The binder covered a helix near the N-terminus of its target, the residues on either side of that helix, and a patch farther along the chain. Much of this surface was charged, with nonpolar side chains set among the lysines, arginines and glutamates. The target was a DUF7674 domain-containing protein from Mucilaginibacter, possibly a single domain of it, and the binder was an antibody Fv.

Target sequence: MSAWRKRAIECLPSLKKDFEDPQTSIYGVFMELLPVTVASHKSNNVAQLKKNYDFAEWCFRQKSENLWNAAGVSFYEHLGDKSETL

Starting Fv: VH: EVKLQESGGGLVQPGGSMKLSCVASGFTFSDAWLSWVRQSPEKGLEWVAEIDPQKLGGATHYAESVKGKFIISRDDSKSRLYLQMNSLRAEDTGIYYCVLFYTGPDQMIYWGQGTSVTVSS VL: DIQLTQSPAFMAASPGEKVTITCSVSSSDDIDELHWYQQKSETSPKPWIYGTSTLASGVPVRFSGSGSGTSYSLTISSMEAEDAATYYCQQDEVGSSTFGGGTKLEIK

Backbone model:
Amino acid sequence: MSAWRKRAIECLPSLKKDFEDPQTSIYGVFMELLPVTVASHKSNNVAQLKKNYDFAEWCFRQKSENLWNAAGVSFYEHLGDKSETL
Amino acid sequence: EVKLQESGGGLVQPGGSMKLSCVASGFTFSDAWLSWVRQSPEKGLEWVAEIDPQKLGGATHYAESVKGKFIISRDDSKSRLYLQMNSLRAEDTGIYYCVLFYTGPDQMIYWGQGTSVTVSS
Amino acid sequence: DIQLTQSPAFMAASPGEKVTITCSVSSSDDIDELHWYQQKSETSPKPWIYGTSTLASGVPVRFSGSGSGTSYSLTISSMEAEDAATYYCQQDEVGSSTFGGGTKLEIK
């Protein structure tokens, strides 16, 4: 199991089965992570926010285009949209 | 410092059994994904099995070539990883490595020194 | 399982030569990055390049990794005697983890 799948499971253990599925892409992971991140901002869940942002930052720093592009377009760009409404 | 040390290898007859052990230190053992990788001249490096962190349910995963005859397990209280090998055949001959994956700022992968397994009549 | 094919299986290089070792992947749809290991005689494999192009700690800057999709490479800009080793590629993203067959690199 790849490093990004293992890291994603650590962020959201309840979705372990989904993140282990070979059909789940890194973009699918961020689709699940984004609403949890928005909810964690609203509830001031600092521990969950740290996990989610650490994962996204790790993906963004990878040389793999899929990993850094997914972090950019599926996570950070959407959080910018959400912060405009907060 | 992360340290991994394998033991329990040796000579075994075809159809026999053997249990490998790996003792680990220098990290939070319960947080690690742990695996066995073997190496032979004929097949090179081959992933054998992996076990999830216990706090994530401790699920086990096997290569198709060993499914049903090898059993991976962990004892977090002793910081030990095990591989029970049954129904051994000549193609199971090789050096068996304990491998650790630990999440951190960098990708943390550690390999032990290996233990030799020879299946021969 | 994804098959990894390394090329060449064996090569020799003189000090100062540029060396390129390739790893071909059976399917690009299921892999985002590739890892490289260095193994010297009588020792275990060492993580060398992870995430396609990130050098492991202590790896000389003359090493680099690149690639995407089905084609990945390890490059040594200027061969040194200590670089003589066997190099393996690995994928760990789809199904069972798989390794390439290795490239044995010797110094001339």

Binder residues are marked HC (heavy chain) or LC (light chain) and numbered sequentially along each chain, not by an antibody scheme. Unmarked residues belong to the target. All structures and binding effects were computed, with a model scoring each interface, and none was measured.

In the starting design, HC Glu50 and HC Asp52 formed salt bridges with Lys6 and Lys16, while HC Trp33, HC Leu56 and HC Phe101 lay along the helix. LC Asp92 and LC Glu93 met the N-terminus. Each variant was built from the baseline, the best design so far, and compared with it.

The first variant, LC G51Q, replaced a CDR-L2 glycine that had no consistent contact with the target. Predicted binding was essentially unchanged, and the edit was dropped. The glutamine reached Trp58, but HC Gly104 lost a backbone hydrogen bond to Arg7, which may have offset any gain.

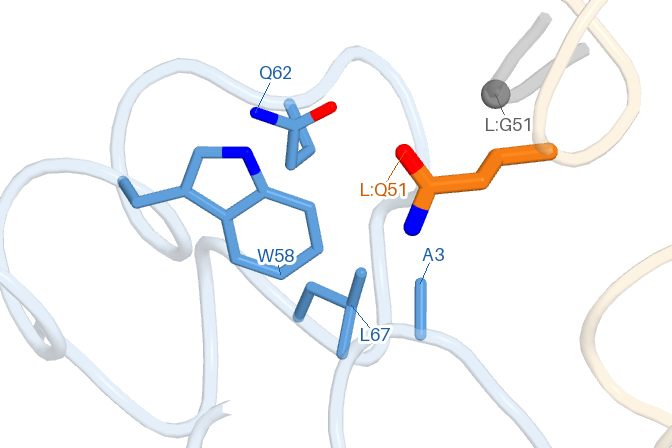
LC G51Q near Trp58, Gln62 and Leu67, with the old side chain in gray, the new one in orange and target residues in blue. Dashes in these pictures mark polar contacts in a single prediction; a bond that most other predictions lack is treated as absent in the text.

LC G51I put a branched hydrocarbon at the same unengaged position. This variant came out ahead in the prediction and became the baseline. The isoleucine rested against both Trp58 and Leu67, a nonpolar pair that probably suited it better than a polar amide. The pose also shifted: HC Met108 reached Ala3, and LC Asp32 left Asn66 to hydrogen-bond with Ser2. The benefit may therefore have been partly indirect.

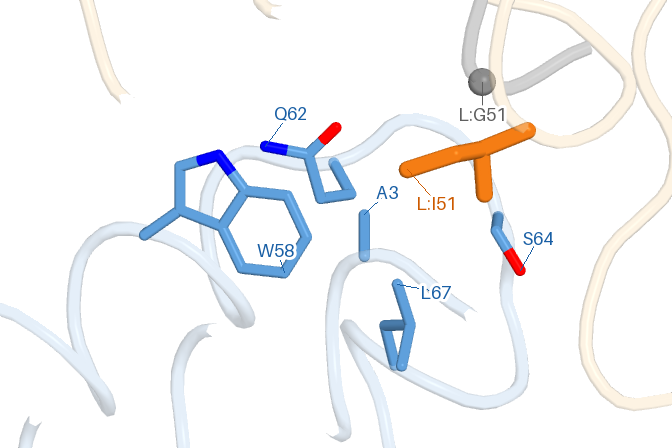
LC G51I with Trp58, Leu67 and Ser64.

HC L56D introduced a carboxylate in CDR-H2, where the leucine had touched Ile9, Pro13 and Lys16. The edit was predicted to impair binding severely and was discarded. The aspartate retained only the contact with Lys16. A short, charged side chain was presumably a poor cover for isoleucine and proline, even with a lysine nearby.

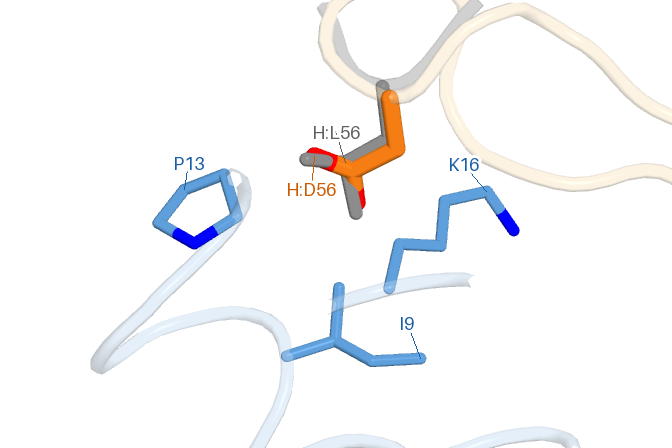
HC L56D beside Ile9, Pro13 and Lys16.

HC W33Y and LC D32E were made together. The tryptophan had lain against Met1, Lys6 and Glu10, while the aspartate had contacted Trp4, hydrogen-bonded to Ser2 and formed a salt bridge with Arg5. The pair was inferior by the score and was not kept. The smaller tyrosine ring no longer reached Glu10. The glutamate preserved both polar interactions but lost Trp4, and HC Leu56 slipped off Pro13. Both edits conserved chemistry while altering shape, and either could have loosened the fit.

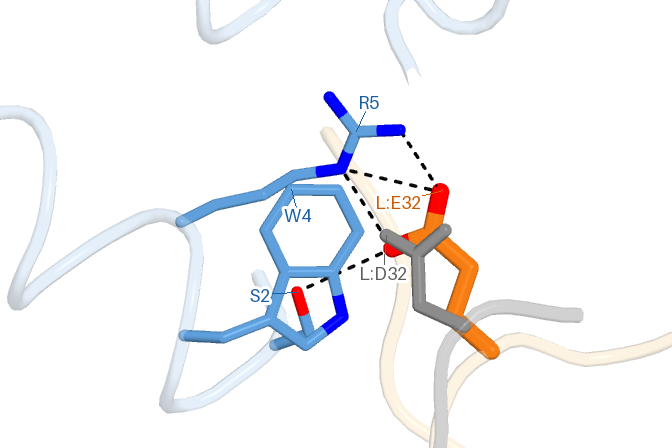
LC D32E with Ser2, Trp4 and Arg5.

The next variant combined HC L56F, at the leucine over Ile9, Pro13 and Lys16, with LC S53H, at a CDR-L2 serine touching Lys63. By the model it was more likely to bind, and both edits were carried forward. The phenylalanine kept the leucine's partners and added Glu10, while the histidine spanned Lys63 and Ser64. Each ring covered more surface than its predecessor, a plausible source of the gain, though their contributions could not be separated.

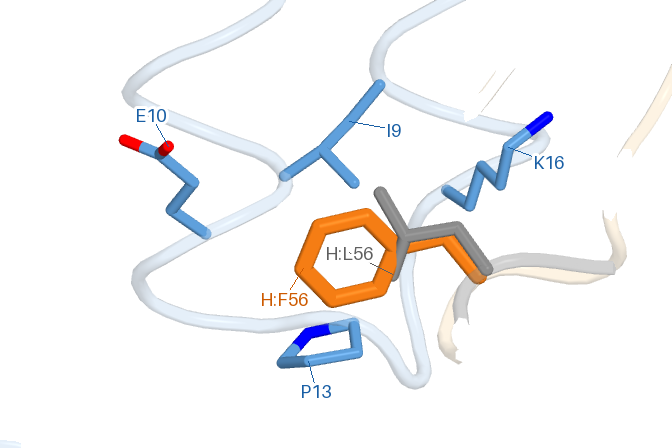
HC L56F with Ile9, Glu10, Pro13 and Lys16.

LC I51G restored the original glycine in place of the isoleucine, which in this baseline lay against Trp58. The variant fell far behind in the prediction, so the isoleucine stayed. Glycine only grazed Ser64, and LC Glu33 lost its contact with Ala3 and its hydrogen bond to the Trp4 backbone. The isoleucine thus seemed to help seat the neighboring loop as well as cover Trp58.

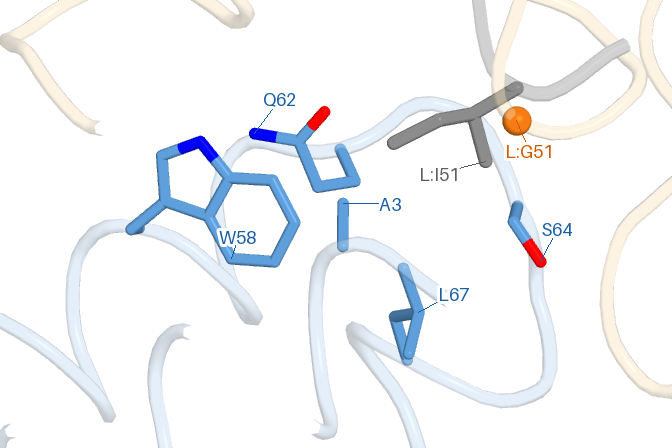
LC I51G near Trp58, Ser64 and Leu67.

HC D52K and HC F56Y changed two CDR-H2 residues at once. The aspartate had paired with Lys16, although it also sat close to the like charge of Glu20, and the phenylalanine had covered Ile9, Glu10, Pro13 and Lys16. By the model this variant was much less likely to bind, and it was rejected. It could not be placed reliably on the target, so its contacts were unknown. Setting a lysine opposite Lys16 was a plausible cause, but this variant alone could not exclude the added hydroxyl.

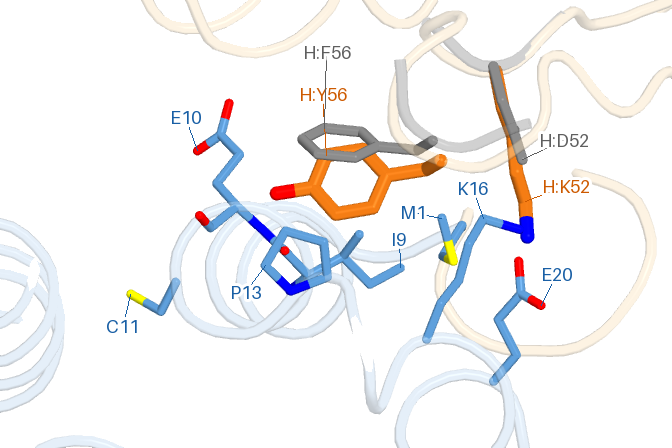
HC D52K and HC F56Y, overlaid on the baseline pose, with Ile9, Pro13, Lys16 and Glu20.

LC E33S and LC V94A shortened two side chains. The glutamate, in CDR-L1, had lain along Ser2, Ala3 and Trp4 and hydrogen-bonded to the backbone of the latter two. The valine, in CDR-L3, had touched Arg5 and Glu20. Together the edits were predicted to impair binding, and neither was adopted. The serine merely brushed Ser2, while the alanine kept Arg5 and exchanged Glu20 for Pro22. A carboxylate is well suited to the exposed backbone amides at the start of a helix, so its loss may have mattered, but the edits were not tested separately.

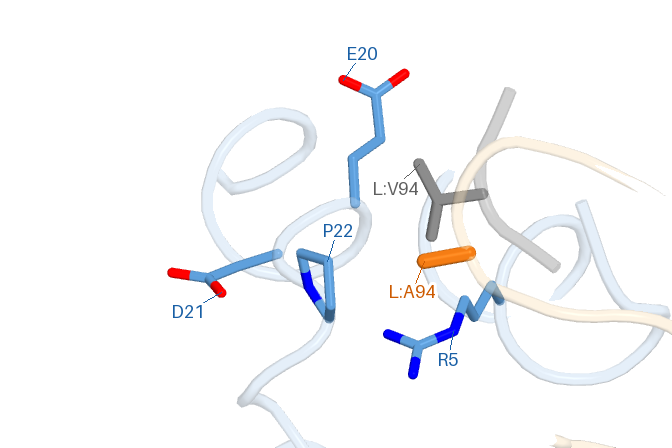
LC V94A with Arg5, Glu20 and Pro22.

LC E93G removed a CDR-L3 side chain that made only glancing contact with Met1. The result was superior by the score and became the baseline. The glycine formed a main-chain hydrogen bond with the backbone of Ser2. Its flexibility probably let the loop approach the N-terminus more closely, at little cost in side-chain contact.

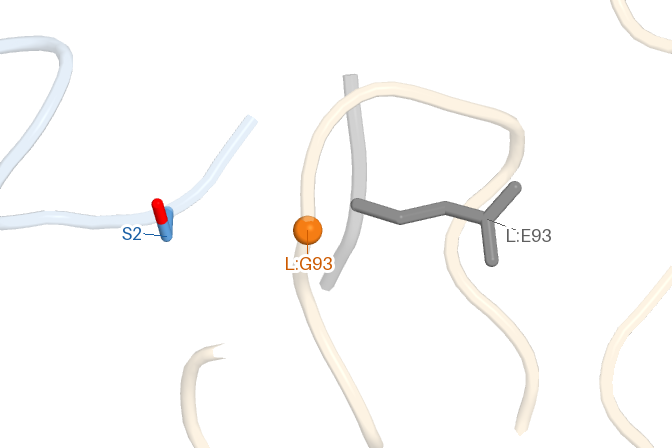
LC E93G beside Ser2.

HC D52N neutralized the partner of Lys16, and in the same variant HC F101L replaced a CDR-H3 ring that rested on Ala3 and Lys6. The combination came out behind in the prediction and was set aside. The asparagine hydrogen-bonded to Glu20 but gave up the salt bridge, and HC Phe56 also lost Lys16. The leucine touched only Lys6, while HC Trp33 gained a hydrogen bond to Glu10. Relieving the repulsion from Glu20 apparently did not make up for what the two edits removed.

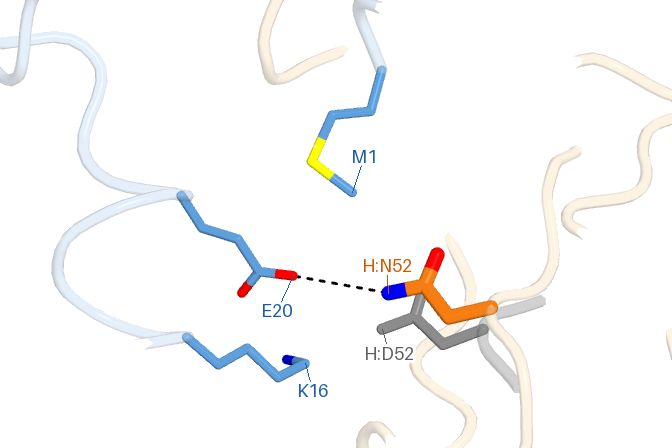
HC D52N with Lys16 and Glu20.

LC I51G was then tried on the baseline containing LC Gly93, where the isoleucine touched both Trp58 and Leu67. It proved inferior by the score, though less markedly than before, and the isoleucine was retained. Glycine again only skimmed Ser64. This time HC Met108 reached Trp58, which may have partly compensated.

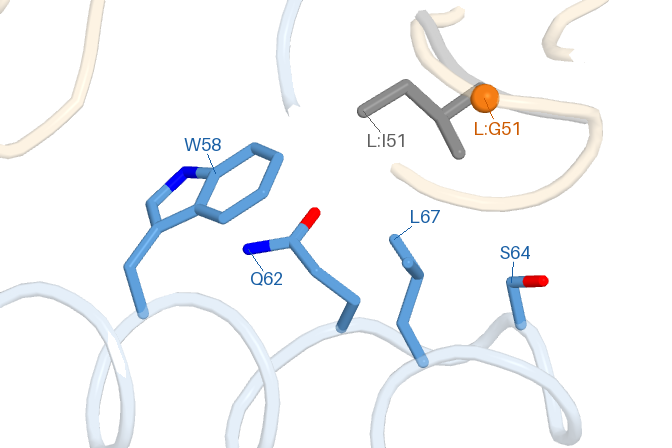
LC I51G with Trp58, Gln62, Ser64 and Leu67.

LC D32V placed a nonpolar side chain of similar size at the CDR-L1 aspartate that engaged Ser2, Trp4 and Arg5. The model rated this variant far less likely to bind, and it was discarded. Valine made no lasting contact, LC His53 lost Ser64, and LC Val94 lost Arg5 and Glu20. With neither a salt bridge nor a hydrogen bond at this position, the light chain seemed to sit less securely.

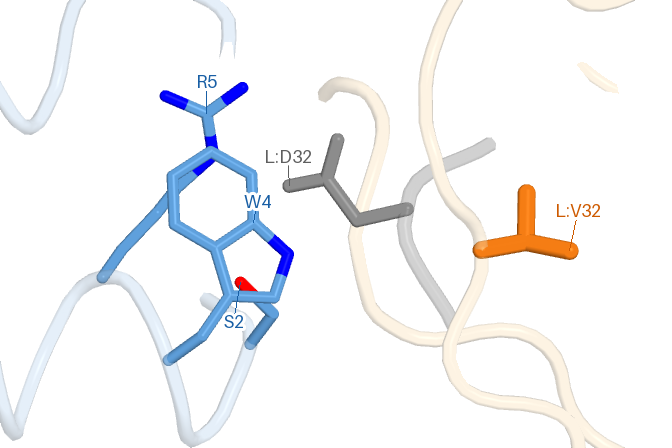
LC D32V near Ser2, Trp4 and Arg5.

LC D32Q offered the same three target residues a neutral amide. It was predicted to impair binding greatly and was not kept. Although capable of hydrogen bonding, the glutamine found no stable partner. CDR-H3 also rearranged, with HC Tyr102 taking over Ala3, Lys6 and Arg7 from HC Phe101 and HC Thr103. Polarity alone appeared unable to replace the charge.

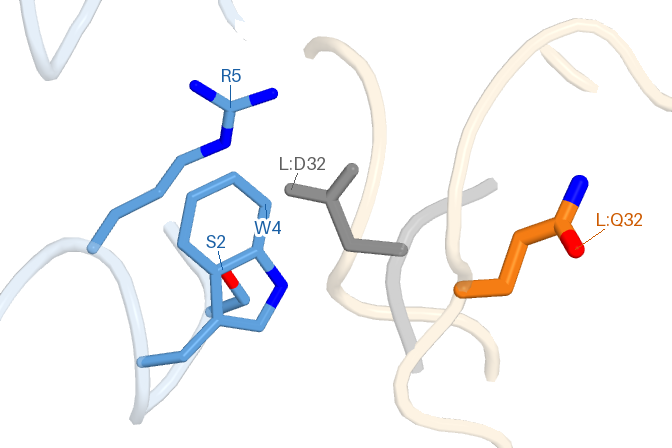
LC D32Q near Ser2, Trp4 and Arg5.

LC D32Y exchanged that aspartate for an aromatic ring, which can in principle stack with tryptophan or arginine. The variant came out behind in the prediction, and the baseline stood. The tyrosine had no persistent contact, and CDR-H3 rearranged as it had with glutamine. The contacts did not explain why the penalty was milder, but all three uncharged replacements pointed to the value of the salt bridge with Arg5.

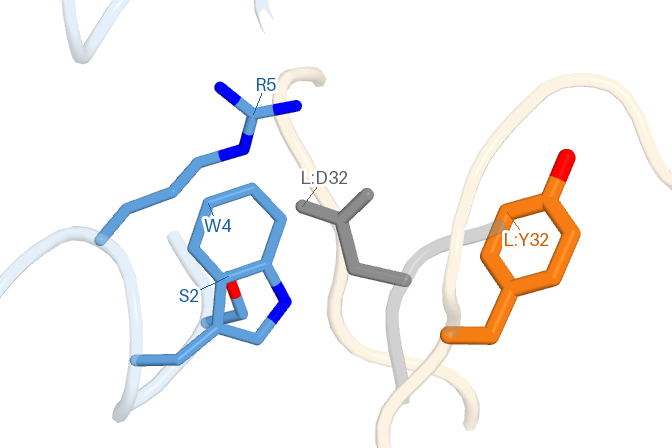
LC D32Y near Ser2, Trp4 and Arg5.

HC F56Y, made alone, added a hydroxyl to the ring over Ile9, Glu10, Pro13 and Lys16. The variant was level with the baseline by the score, so phenylalanine remained. Tyrosine kept the same partners, suggesting that the ring mattered and the hydroxyl was tolerated. This implicated HC D52K in the earlier double edit, although the baseline had since changed.

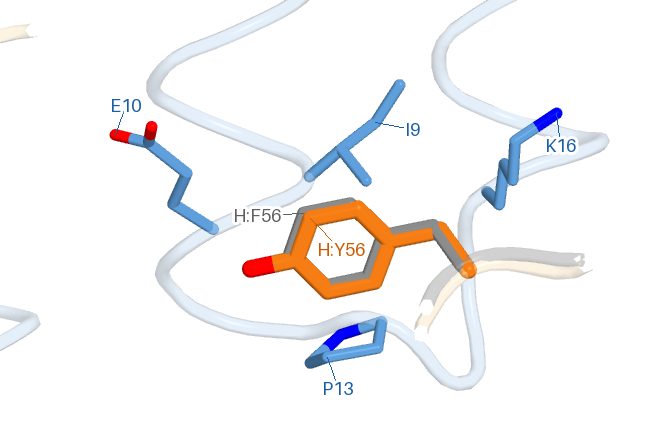
HC F56Y with Ile9, Glu10, Pro13 and Lys16.

HC F101L was also made alone, at the phenylalanine touching Ala3 and Lys6. It left predicted binding about the same and was not carried forward. The leucine lost Ala3, perhaps balanced by a new hydrogen bond from HC Trp33 to Glu10. The earlier setback with HC D52N was therefore most likely due to the asparagine and the lost salt bridge.

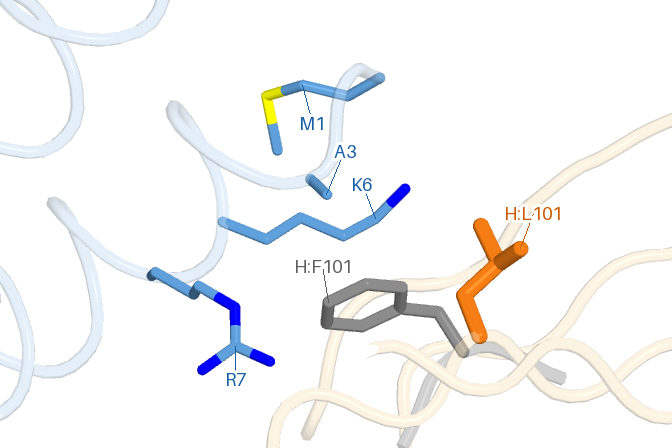
HC F101L with Ala3, Lys6 and Arg7.

HC F56K put a flexible, positive side chain in place of the ring covering Ile9, Glu10, Pro13 and Lys16. It was far inferior by the score and was rejected. The model found no dependable binding arrangement, so no contacts could be assigned. Since aspartate had also fared badly here, the partly nonpolar patch seemed to disfavor either charge.

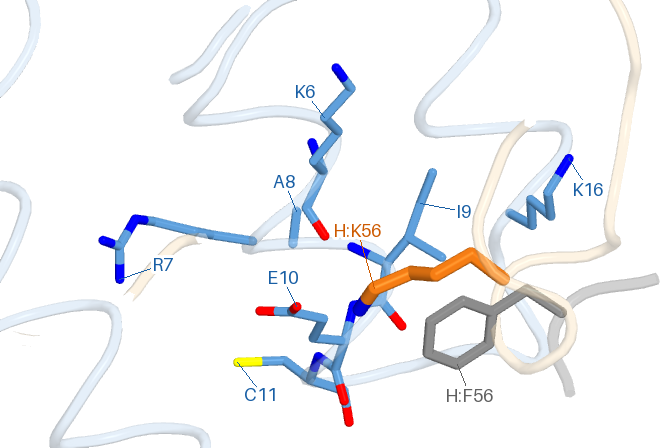
HC F56K, overlaid on the baseline pose, near Ile9, Glu10 and Lys16.

The best design overall was the baseline carrying HC L56F, LC G51I, LC S53H and LC E93G. It came out far ahead of the starting design in the prediction, with a confidently modelled interface.

Final Fv: VH: EVKLQESGGGLVQPGGSMKLSCVASGFTFSDAWLSWVRQSPEKGLEWVAEIDPQKFGGATHYAESVKGKFIISRDDSKSRLYLQMNSLRAEDTGIYYCVLFYTGPDQMIYWGQGTSVTVSS VL: DIQLTQSPAFMAASPGEKVTITCSVSSSDDIDELHWYQQKSETSPKPWIYITHTLASGVPVRFSGSGSGTSYSLTISSMEAEDAATYYCQQDGVGSSTFGGGTKLEIK

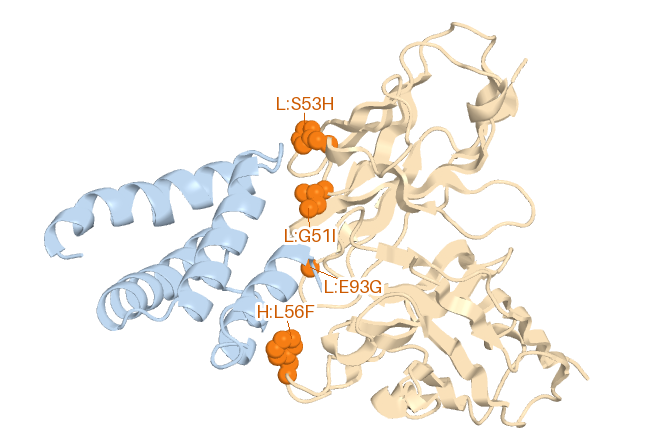
The final complex, with the target in pale blue, the binder in pale orange and the side chains that differ from the start as orange spheres.

The predictions favored a binder that covered two nonpolar patches and paired with the target's positive charges. The patches were best served by a branched hydrocarbon at LC 51, against Trp58 and Leu67, and by phenylalanine or tyrosine at HC 56, over Ile9 and Pro13. Aspartates were preferred at LC 32, facing Arg5, and at HC 52, facing Lys16. HC Glu50 paired with Lys6 but was never varied. At the N-terminus, glycine at LC 93 allowed a backbone hydrogen bond to Ser2. HC Trp33, LC Glu33, LC His53 and LC Val94 were supported only by paired edits, while HC 101 accepted leucine as readily as phenylalanine. The changes to avoid, by the model, were removing the side chain at LC 51, placing either charge at HC 56, and giving up the negative charge at LC 32 or HC 52.